# A nanobody on the helical face of an HPr domain

The binder covered a mixed surface: two neighboring helices offered a greasy patch of isoleucine, methionine and alanine, and basic side chains stood beside it. The target was an HPr domain-containing protein from Pseudomonadota, and the binder was a nanobody. HPr domains are best known as phosphate carriers in bacterial sugar uptake. Structures and outcomes alike were computed: each effect is a structure prediction model's judgment of the interface, and no experiment has confirmed any of them.

Target sequence: MYGRSAPICFHHRGAGLPFSVTGTDGPGGPSRPLPRIHSGASVKLEREIEVINRLGLHARACASLVKAAVQFSSTIALKHDGQSCDAKSIMGLMMLAATQGTRLTLVVEGEDSQQAVSRIVELFSDRFGEEE

Starting nanobody sequence: QVQLVESGGGLVQPGGSLRLSCAASGFSENVILEGWFRQDPGKEREFVAALDVSTGMTAYADSVKGRFTISRDNAKNTLYLQMNNPKPEDTAVYYCARLEDYPYYDYYDDFDYWGQGTQVTVSS

Predicted structure:
């Protein structure tokens, strides 16, 4: 049983512009650059990800995601259709109602943001440990 | 193992009220999320309400917002659903469900534990 249409995620105010799918290989087009490490600075990273497990972000998958996300000091958000949810909040994640095939924007900001992105992308790619 | 037992179901008139209880017993890990679901015969189970145990944040299905209230008594380890102004379409078997922090189990269901259900019938 996935999340509901009940609004638990805040409307994204658009403090940054809506994020488009990042560039693909075009003539001279940019590849996704490696994040730069600044001494003593917080790094903000954005990544497009897709929900590929059959059940999507159901309660157990959301719990697994929260468990991974809370290991990092960075802020971690998932965005879909203008809504942004804290990935450290199980209620927020459930309310995204992200089903299989849903594309999300992962936004991570903090001193450990690179490690956080890698871990979260791995979880999604591994179907949260589910066989399908 | 945790056991969840619903009670408080029955026949209610439209516009009345009913309170469902879900008492939990048995050895338990940390509770993450609890909720109420309902099912009509021959239909899929439908989300009604949920509560994040650590923050107290709640969520409701649109069809019950403003009429139903989920709450929890931590001392009694009991989850409640207050059903005000019920309508005939609220007639269903109601189930409580619980998600715990389980380091040793791999579940593919939405929740770790489900009650056996309690019938609510709203007369038309």
């Amino acid at each position: 049983m996935y999340g509901r249409s009940a609004p638990i995620c805040f409307h994204h105010r658009g403090a940054g512009l809506p994020f488009s799918v990042t560039g693909t290989d075009g003539p001279g087009g940019p590849s996704r650059p490696l994040p730069r490490i600044h001494s003593g600075a917080s790094v903000k990273l954005e990544r497009e990800i897709e929900v590929i497990n059959r059940l999507g972000l159901h309660a157990r998958a959301c719990a697994s995601l929260v468990k991974a996300a809370v290991q990092f000091s960075s802020t971690i958000a998932l965005k879909h259709d203008g809504q942004s949810c804290d990935a450290k909040s199980i209620m927020g994640l459930m309310m995204l109602a992200a089903t299989q095939g849903t594309r999300l924007t992962l936004v991570v900001e903090g001193e450990d943001s690179q490690q956080a992105v890698s871990r979260i992308v791995e979880l999604f790619s591994d179907r949260f440990g589910e066989e399908e | 193992q945790v056991q969840l037992v619903e009670s408080g179901g029955g026949l209610v008139q439209p516009g009345g009220s009913l309170r469902l209880s879900c008492a939990a017993s048995g050895f338990s890990e940390n509770v993450i999320l609890e909720g109420w679901f309902r099912q009509d015969p021959g239909k899929e189970r439908e989300f009604v309400a949920a509560l994040d145990v650590s923050t107290g944040m709640t969520a409701y299905a649109d069809s019950v917002k403003g009429r139903f209230t989920i709450s929890r008594d931590n001392a009694k380890n009991t989850l409640y659903l207050q059903m005000n102004n019920p309508k005939p379409e609220d007639t269903a078997v109601y189930y409580c469900a619980r998600l715990e922090d389980y380091p040793y189990y791999d579940y593919y269901d939405d929740f770790d534990y489900w009650g056996q259900g309690t019938q609510v019938t709203v007369s038309s």

## The starting interface

Residues are numbered sequentially along each chain, not by an antibody scheme. Both chains have an Ala59, so each mention says whose it is.

In the starting design, the binder's Ile32 and Leu33 (CDR1) rested on target Ile90. Its Ala50, Met57 and Ala59 (CDR2) covered target Met91. In CDR3, Leu99 and Phe111 sat against target Ala59, while Asp101 and Asp112 formed salt bridges with target Lys67 and Arg60. This design was the first current lead.

## The arginine contact and the methionine patch

Step 1 made the replacement D112E in CDR3. It was predicted to bind far more weakly, so the current lead stayed. Asp112 had paired with target Arg60; for Glu112 the model offered no placement it could trust, leaving no new contacts to compare. The charge was unchanged, so the longer side chain may have been the difficulty.

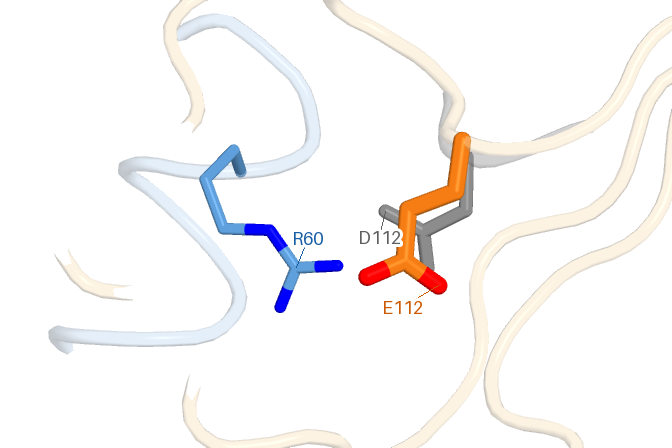
D112E beside target Arg60, with the old side chain gray, the new one orange and the target blue. Here and below, any dashes link polar atoms that lie close in one sampled model; a bond that most other predictions lack is treated as absent in the text.

Step 2 combined A50L in CDR2 with Y105S in CDR3. The pair was a better predicted binder and became the current lead. Ala50 had touched only target Met91, whereas Leu50 reached Phe10, Met91 and Met94. Residue 105 had no lasting target contact before or after. The pose also moved, bringing the binder's Leu33 onto Met94, Phe47 onto Met95, and the backbone of Arg45 into a hydrogen bond with the backbone of Cys9. A larger greasy side chain plausibly suited this patch, though the two replacements were not tested apart.

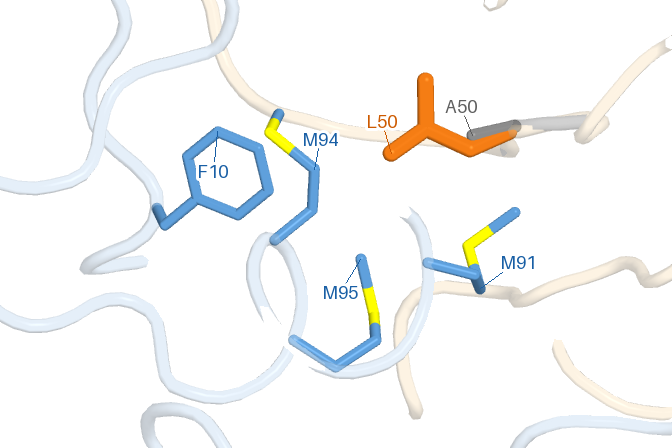
A50L near target Phe10, Met91, Met94 and Met95.

Step 3 paired A59H in CDR2 with F111L in CDR3. The combination was expected to reduce affinity greatly, and the current lead was kept. The binder's Ala59 had touched target Met91 and Met95, and Phe111 had covered Ile8, Ala59 and Met94. The variant had no reliable predicted pose. A bulkier, polar histidine may have fitted poorly among the methionines, but the loss cannot be assigned to either replacement.

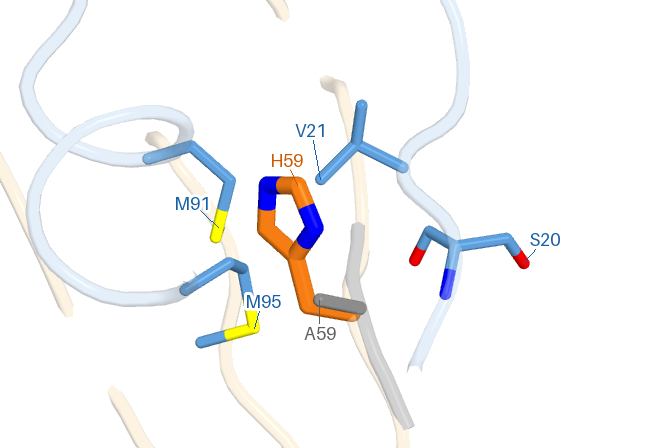
A59H modelled near target Ser20, Val21, Met91 and Met95.

Step 4 joined L33D in CDR1 to D109T in CDR3. This was a much poorer predicted binder and was not carried forward. Leu33 had rested on target Ile90 and Met94, while Asp109 had only grazed Arg4, Ser5, His58 and Arg60. The model could not place the variant with confidence. Putting a charge at 33, against greasy residues, is a likely cause, although D109T may have contributed.

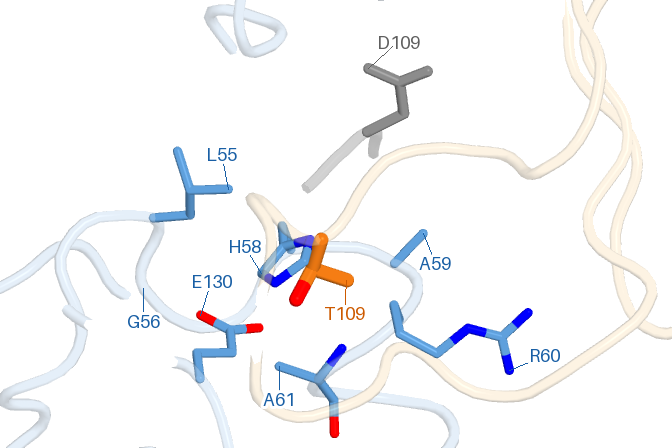
D109T near target Leu55, Gly56, His58, Ala59, Arg60, Ala61 and Glu130.

## CDR3 over the first helix, with CDR2 alongside

Step 5 tested F111Y alone. It was predicted to bind about as tightly as the current lead, which therefore stayed in place. Phe111 had touched target Ile8, Ala59 and Met94; Tyr111 kept only Ala59. The pose shifted, and the binder's Phe37 let go of Ile8 and Phe10 while the Arg45 backbone bond to Cys9 disappeared. The contacts do not explain why so many losses cost so little.

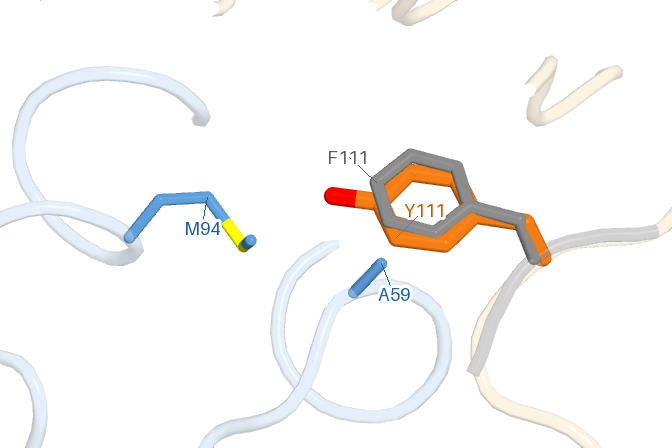
F111Y near target Ala59 and Met94.

Step 6 made the replacement L99R in CDR3. It was expected to reduce affinity greatly and was set aside. Leu99 had sat against target Ala59 and Arg60, and no dependable pose was found for Arg99. A positive side chain placed next to Arg60 would probably be repelled.

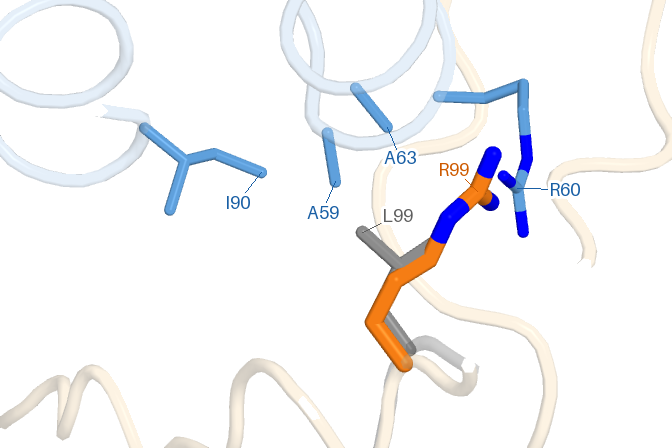
L99R near target Ala59, Arg60, Ala63 and Ile90.

Step 7 returned to the CDR3 acid with D112A. The variant was a far poorer predicted binder, and the current lead remained. The salt bridge from Asp112 to target Arg60 gave way to a faint touch from Ala112. The pose moved too, and the binder's Ala59 lost Met95. Alanine has no charge to pair with arginine, which probably explains much of the loss.

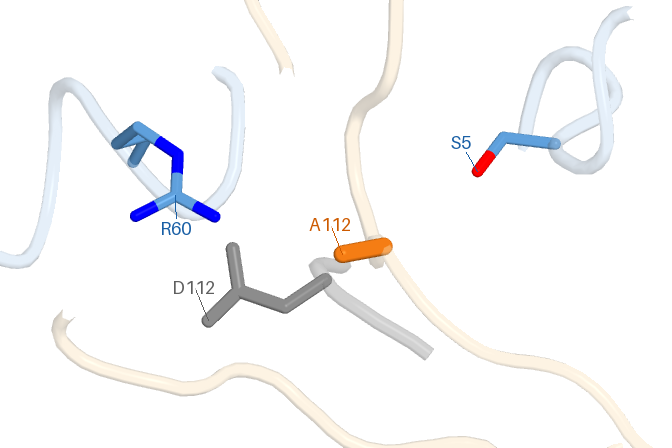
D112A near target Ser5 and Arg60.

Step 8 exchanged one greasy side chain for another at CDR2 with L50I. It was predicted to bind more weakly, so Leu50 was retained. Ile50 still met target Phe10 and Met91 but no longer Met94. As the pose shifted, Phe37 left Phe10, Phe47 left Met95, and the Arg45 backbone bond to Cys9 was lost. The two side chains are equally greasy, so the difference may lie in shape: isoleucine is branched closer to the backbone.

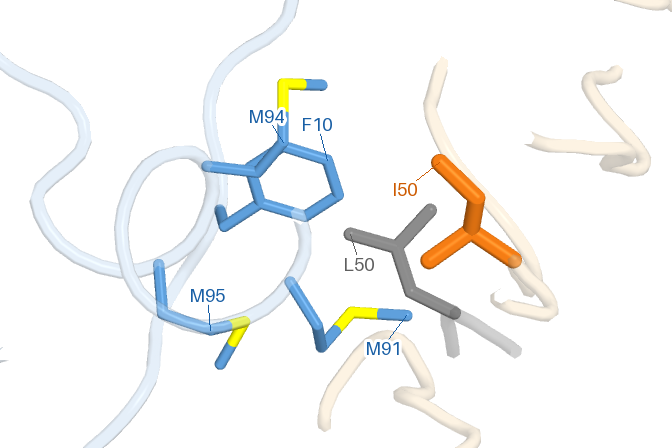
L50I near target Phe10, Met91, Met94 and Met95.

Step 9 made the replacement D106T in CDR3. Predicted binding was essentially unchanged, and the current lead was kept. Neither Asp106 nor Thr106 had a lasting target contact. The one recorded loss was elsewhere, between the binder's Asp110 and target His58. A side chain that does not touch the target would be expected to matter little.

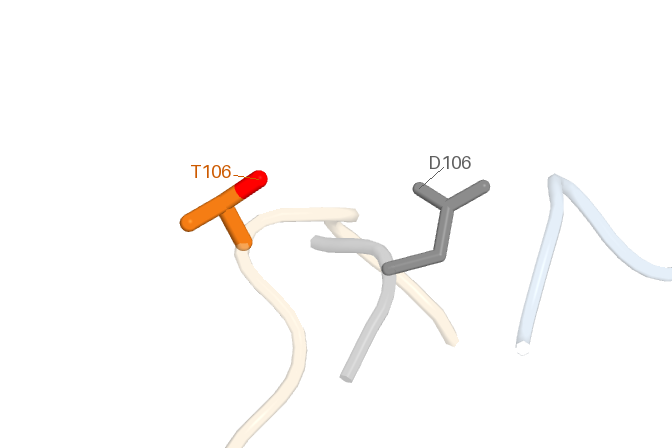
D106T in CDR3, with no target residue close enough to be drawn.

Step 10 tried L99M in CDR3. It was expected to enhance affinity and became the current lead. Met99 kept the same partners as Leu99, target Ala59 and Arg60, so the changes lay around it. Tyr108 now covered Leu55, the backbone of Asp109 hydrogen-bonded to Arg60, and Asp110 touched Ala59. In exchange, Phe37 lost Phe10, Phe47 lost Met95, and the Arg45 backbone bond to Cys9 broke again. Methionine's flexibility may have helped CDR3 settle, but the contacts do not prove it.

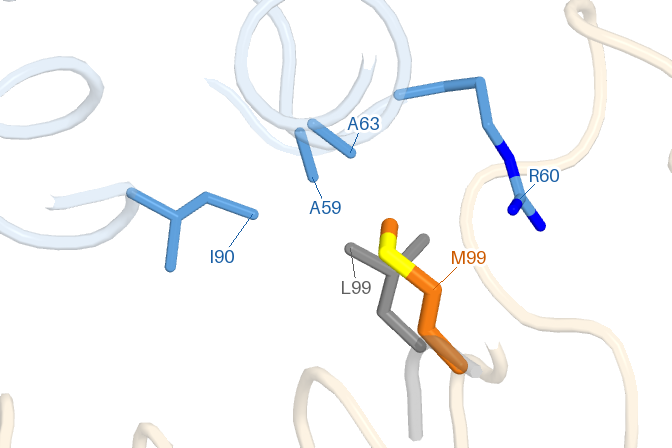
L99M near target Ala59, Arg60, Ala63 and Ile90.

## The CDR3 loop, from His58 to the C-terminal glutamates

Step 11 replaced a CDR3 acid through D110F. It was predicted to bind far more weakly and was not adopted. The side chain of Asp110 had hydrogen-bonded to target His58 and to the backbones of Ile8 and Arg60, its own backbone had bonded to Arg60, and it had touched Pro7 and Ala59. The model proposed no trustworthy pose for Phe110. Phenylalanine's side chain cannot form ordinary hydrogen bonds, a probable reason for the drop.

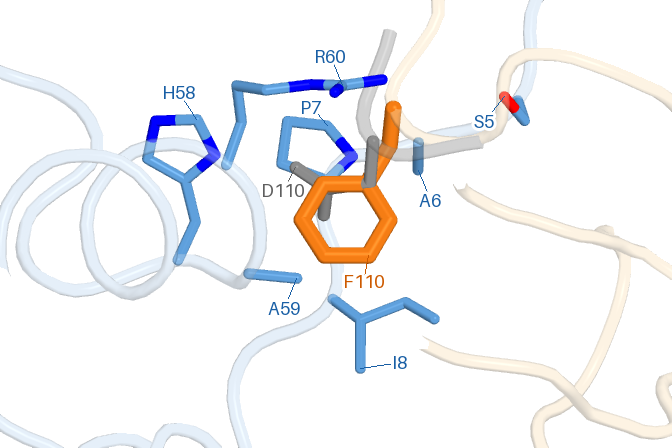
D110F near target Ser5, Ala6, Pro7, Ile8, His58, Ala59 and Arg60.

Step 12 combined L33A in CDR1 with D52Y in CDR2. The pair was a much poorer predicted binder, leaving the current lead as it was. Leu33 had covered target Ile90, and Asp52 had touched Ile90 and Met91. The variant's pose was too uncertain to read. Alanine would offer Ile90 less greasy surface, but the large change at 52 might equally be responsible.

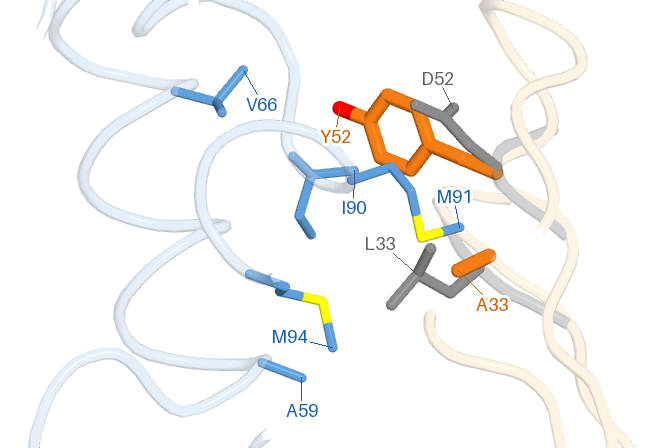
L33A and D52Y near target Ala59, Val66, Ile90, Met91 and Met94.

Step 13 changed two neighboring CDR3 tyrosines, with Y107R and Y108W. Together they were expected to reduce affinity, and both tyrosines were kept. Tyr107 had touched target Glu130, with its side chain bonded to the backbone of Glu131; Arg107 merely brushed Arg60. Tyr108 had covered Leu55, whereas Trp108 moved to Gly129 and Glu130. Bringing Arg107 near another positive charge was probably unhelpful, but the separate effects are unknown.

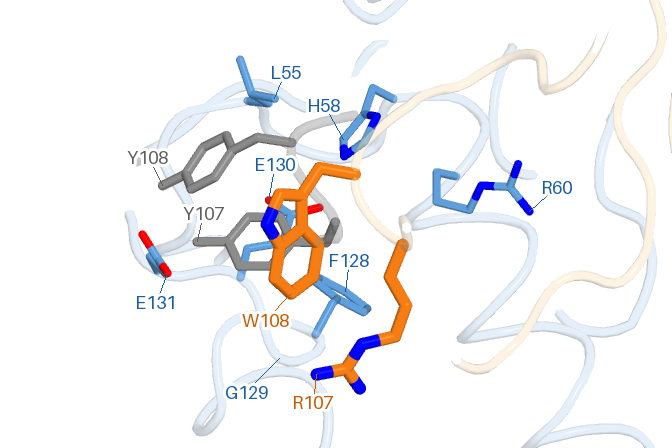
Y107R and Y108W near target Leu55, His58, Arg60, Phe128, Gly129, Glu130 and Glu131.

Step 14 paired M57S in CDR2 with D110E in CDR3. The variant was predicted to bind more weakly, and the current lead stood. Met57 had covered target Met91, which Ser57 scarcely reached. Glu110 kept its bonds to His58 and Arg60 but lost Pro7 and Ile8, while Leu50 lost Met94. Serine's small, polar side chain probably gave Met91 less cover, though D110E may share the blame.

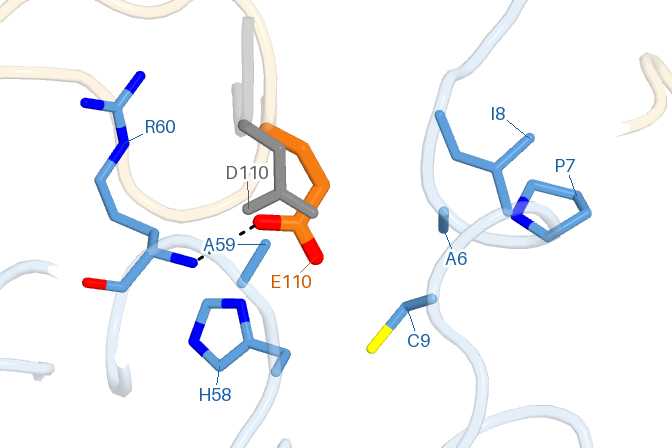
D110E near target Ala6, Pro7, Ile8, Cys9, His58, Ala59 and Arg60.

## The serine edge, CDR1 and the salt bridge

Step 15 combined M57E in CDR2 with F111Y in CDR3. The pair was a better predicted binder and became the current lead. Glu57 still touched target Met91 and added a hydrogen bond to Ser89. Phe111 had rested on Ile8; Tyr111 only skimmed Ala59 and Arg60. The binder's Ile32 gained Ala63, while Phe47 and Leu50 both lost Phe10. The new polar contact at 57 may account for the gain, since F111Y alone had been neutral on an earlier lead, but M57E was never isolated.

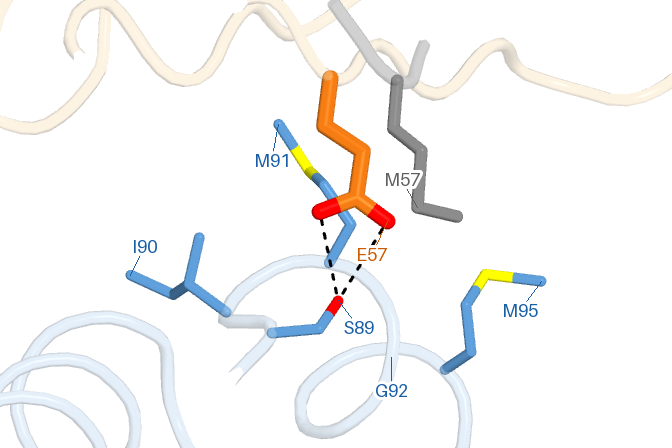
M57E near target Ser89, Ile90, Met91, Gly92 and Met95.

Step 16 paired I32V in CDR1 with D110E in CDR3. It was expected to reduce affinity greatly and was rejected. Ile32 had sat on target Ala63, and Val32 made only weak contact with Ala63 and Ile90. Glu110 lost the side-chain bonds to His58 and to the backbone of Arg60 that Asp110 had made. Valine's smaller size and glutamate's greater length are both plausible causes.

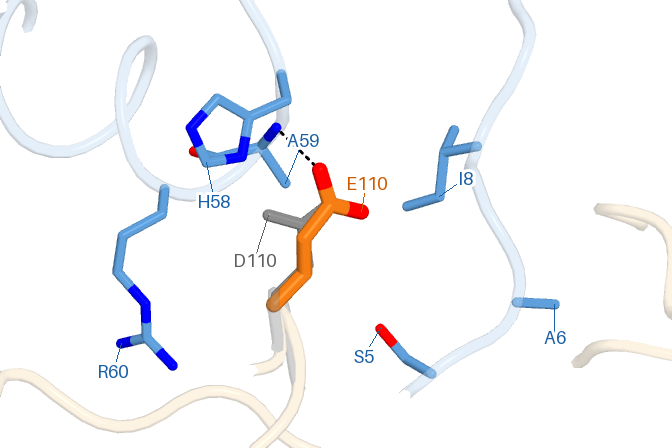
D110E near target Ser5, Ala6, Ile8, His58, Ala59 and Arg60.

Step 17 joined L33F in CDR1 to Y108F in CDR3. The result was a far poorer predicted binder, so neither replacement was kept. Phe33 still covered target Ile90. Tyr108 had covered Leu55 and hydrogen-bonded to Glu132, but Phe108 held both only weakly. Phenylalanine lacks tyrosine's hydroxyl, which likely explains the lost bond, though not necessarily the whole decline.

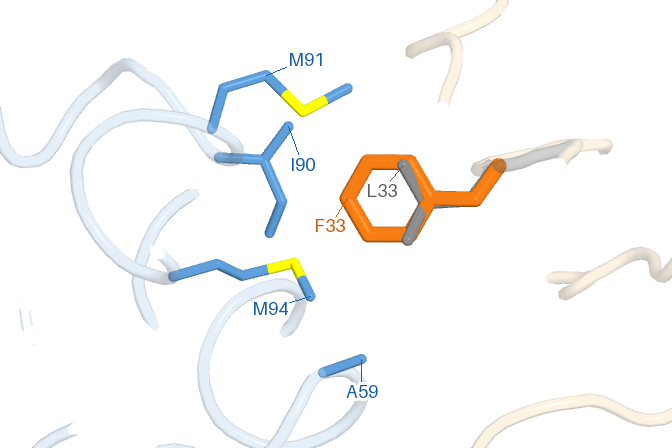
L33F near target Ala59, Ile90, Met91 and Met94.

Step 18 combined A59Y in CDR2 with D112F in CDR3. The pair was predicted to bind far more weakly, and the current lead was unchanged. The binder's Ala59 had touched target Met91, and Asp112 had held its salt bridge to Arg60. No convincing pose emerged for the variant. Phenylalanine cannot replace the lost charge, and the bulk of Tyr59 may have added to the problem.

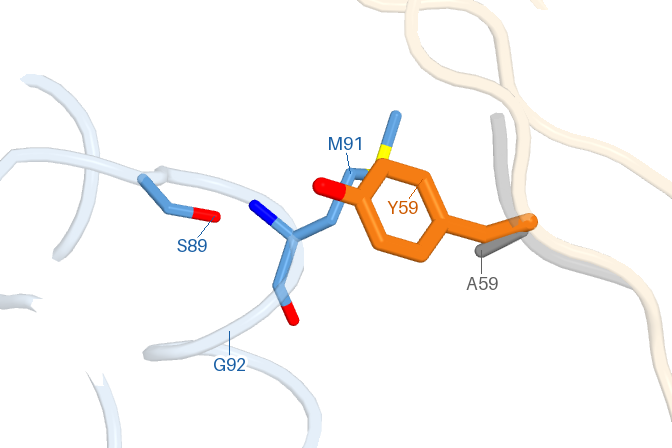
A59Y modelled near target Ser89, Met91 and Gly92.

## The final design

The best design was the lead from step 15, carrying A50L, M57E, L99M, Y105S and F111Y. It was predicted to bind far more tightly than the starting nanobody, in a confidently modelled pose.

Final nanobody sequence: QVQLVESGGGLVQPGGSLRLSCAASGFSENVILEGWFRQDPGKEREFVALLDVSTGETAYADSVKGRFTISRDNAKNTLYLQMNNPKPEDTAVYYCARMEDYPYSDYYDDYDYWGQGTQVTVSS

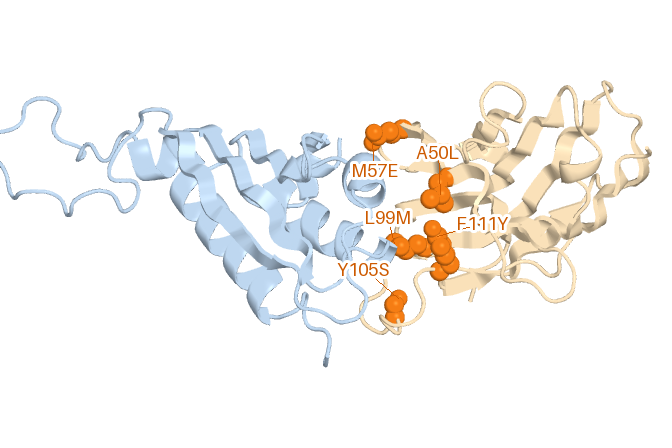
The whole final complex, target pale blue and binder pale orange, with side chains that differ from the start as orange spheres.

## What this target wants from a binder

The predictions favor a greasy center with well-placed acids around it. Over target Ile90, Met91 and Met94, they favor leucine at 33 and 50. Isoleucine at 50 was poorer on its own, while aspartate, alanine and phenylalanine at 33 all failed in pairs. Small alanine looks preferable at 59, and isoleucine at 32, though both rest on paired tests. At 57, glutamate that can reach Ser89 while touching Met91 appears promising, and serine less so.

Against target Ala59 and Arg60, an uncharged, flexible methionine at 99 is favored over leucine, and arginine is best avoided. Aspartate at 112 has the strongest case: glutamate and alanine each failed alone, so both charge and length seem to matter. Aspartate is also favored at 110, where phenylalanine failed alone and glutamate fared badly in two pairs.

Tyrosines at 107 and 108 suit the edge formed by Leu55 and the C-terminal glutamates, with the evidence again coming from pairs. Position 111 tolerated tyrosine, and 106 accepted threonine, so these look like freer places to vary. Above all, the predictions advise against positive charge near Arg60, added bulk or polarity among the methionines, and any loss of the aspartates that hold Arg60 and His58.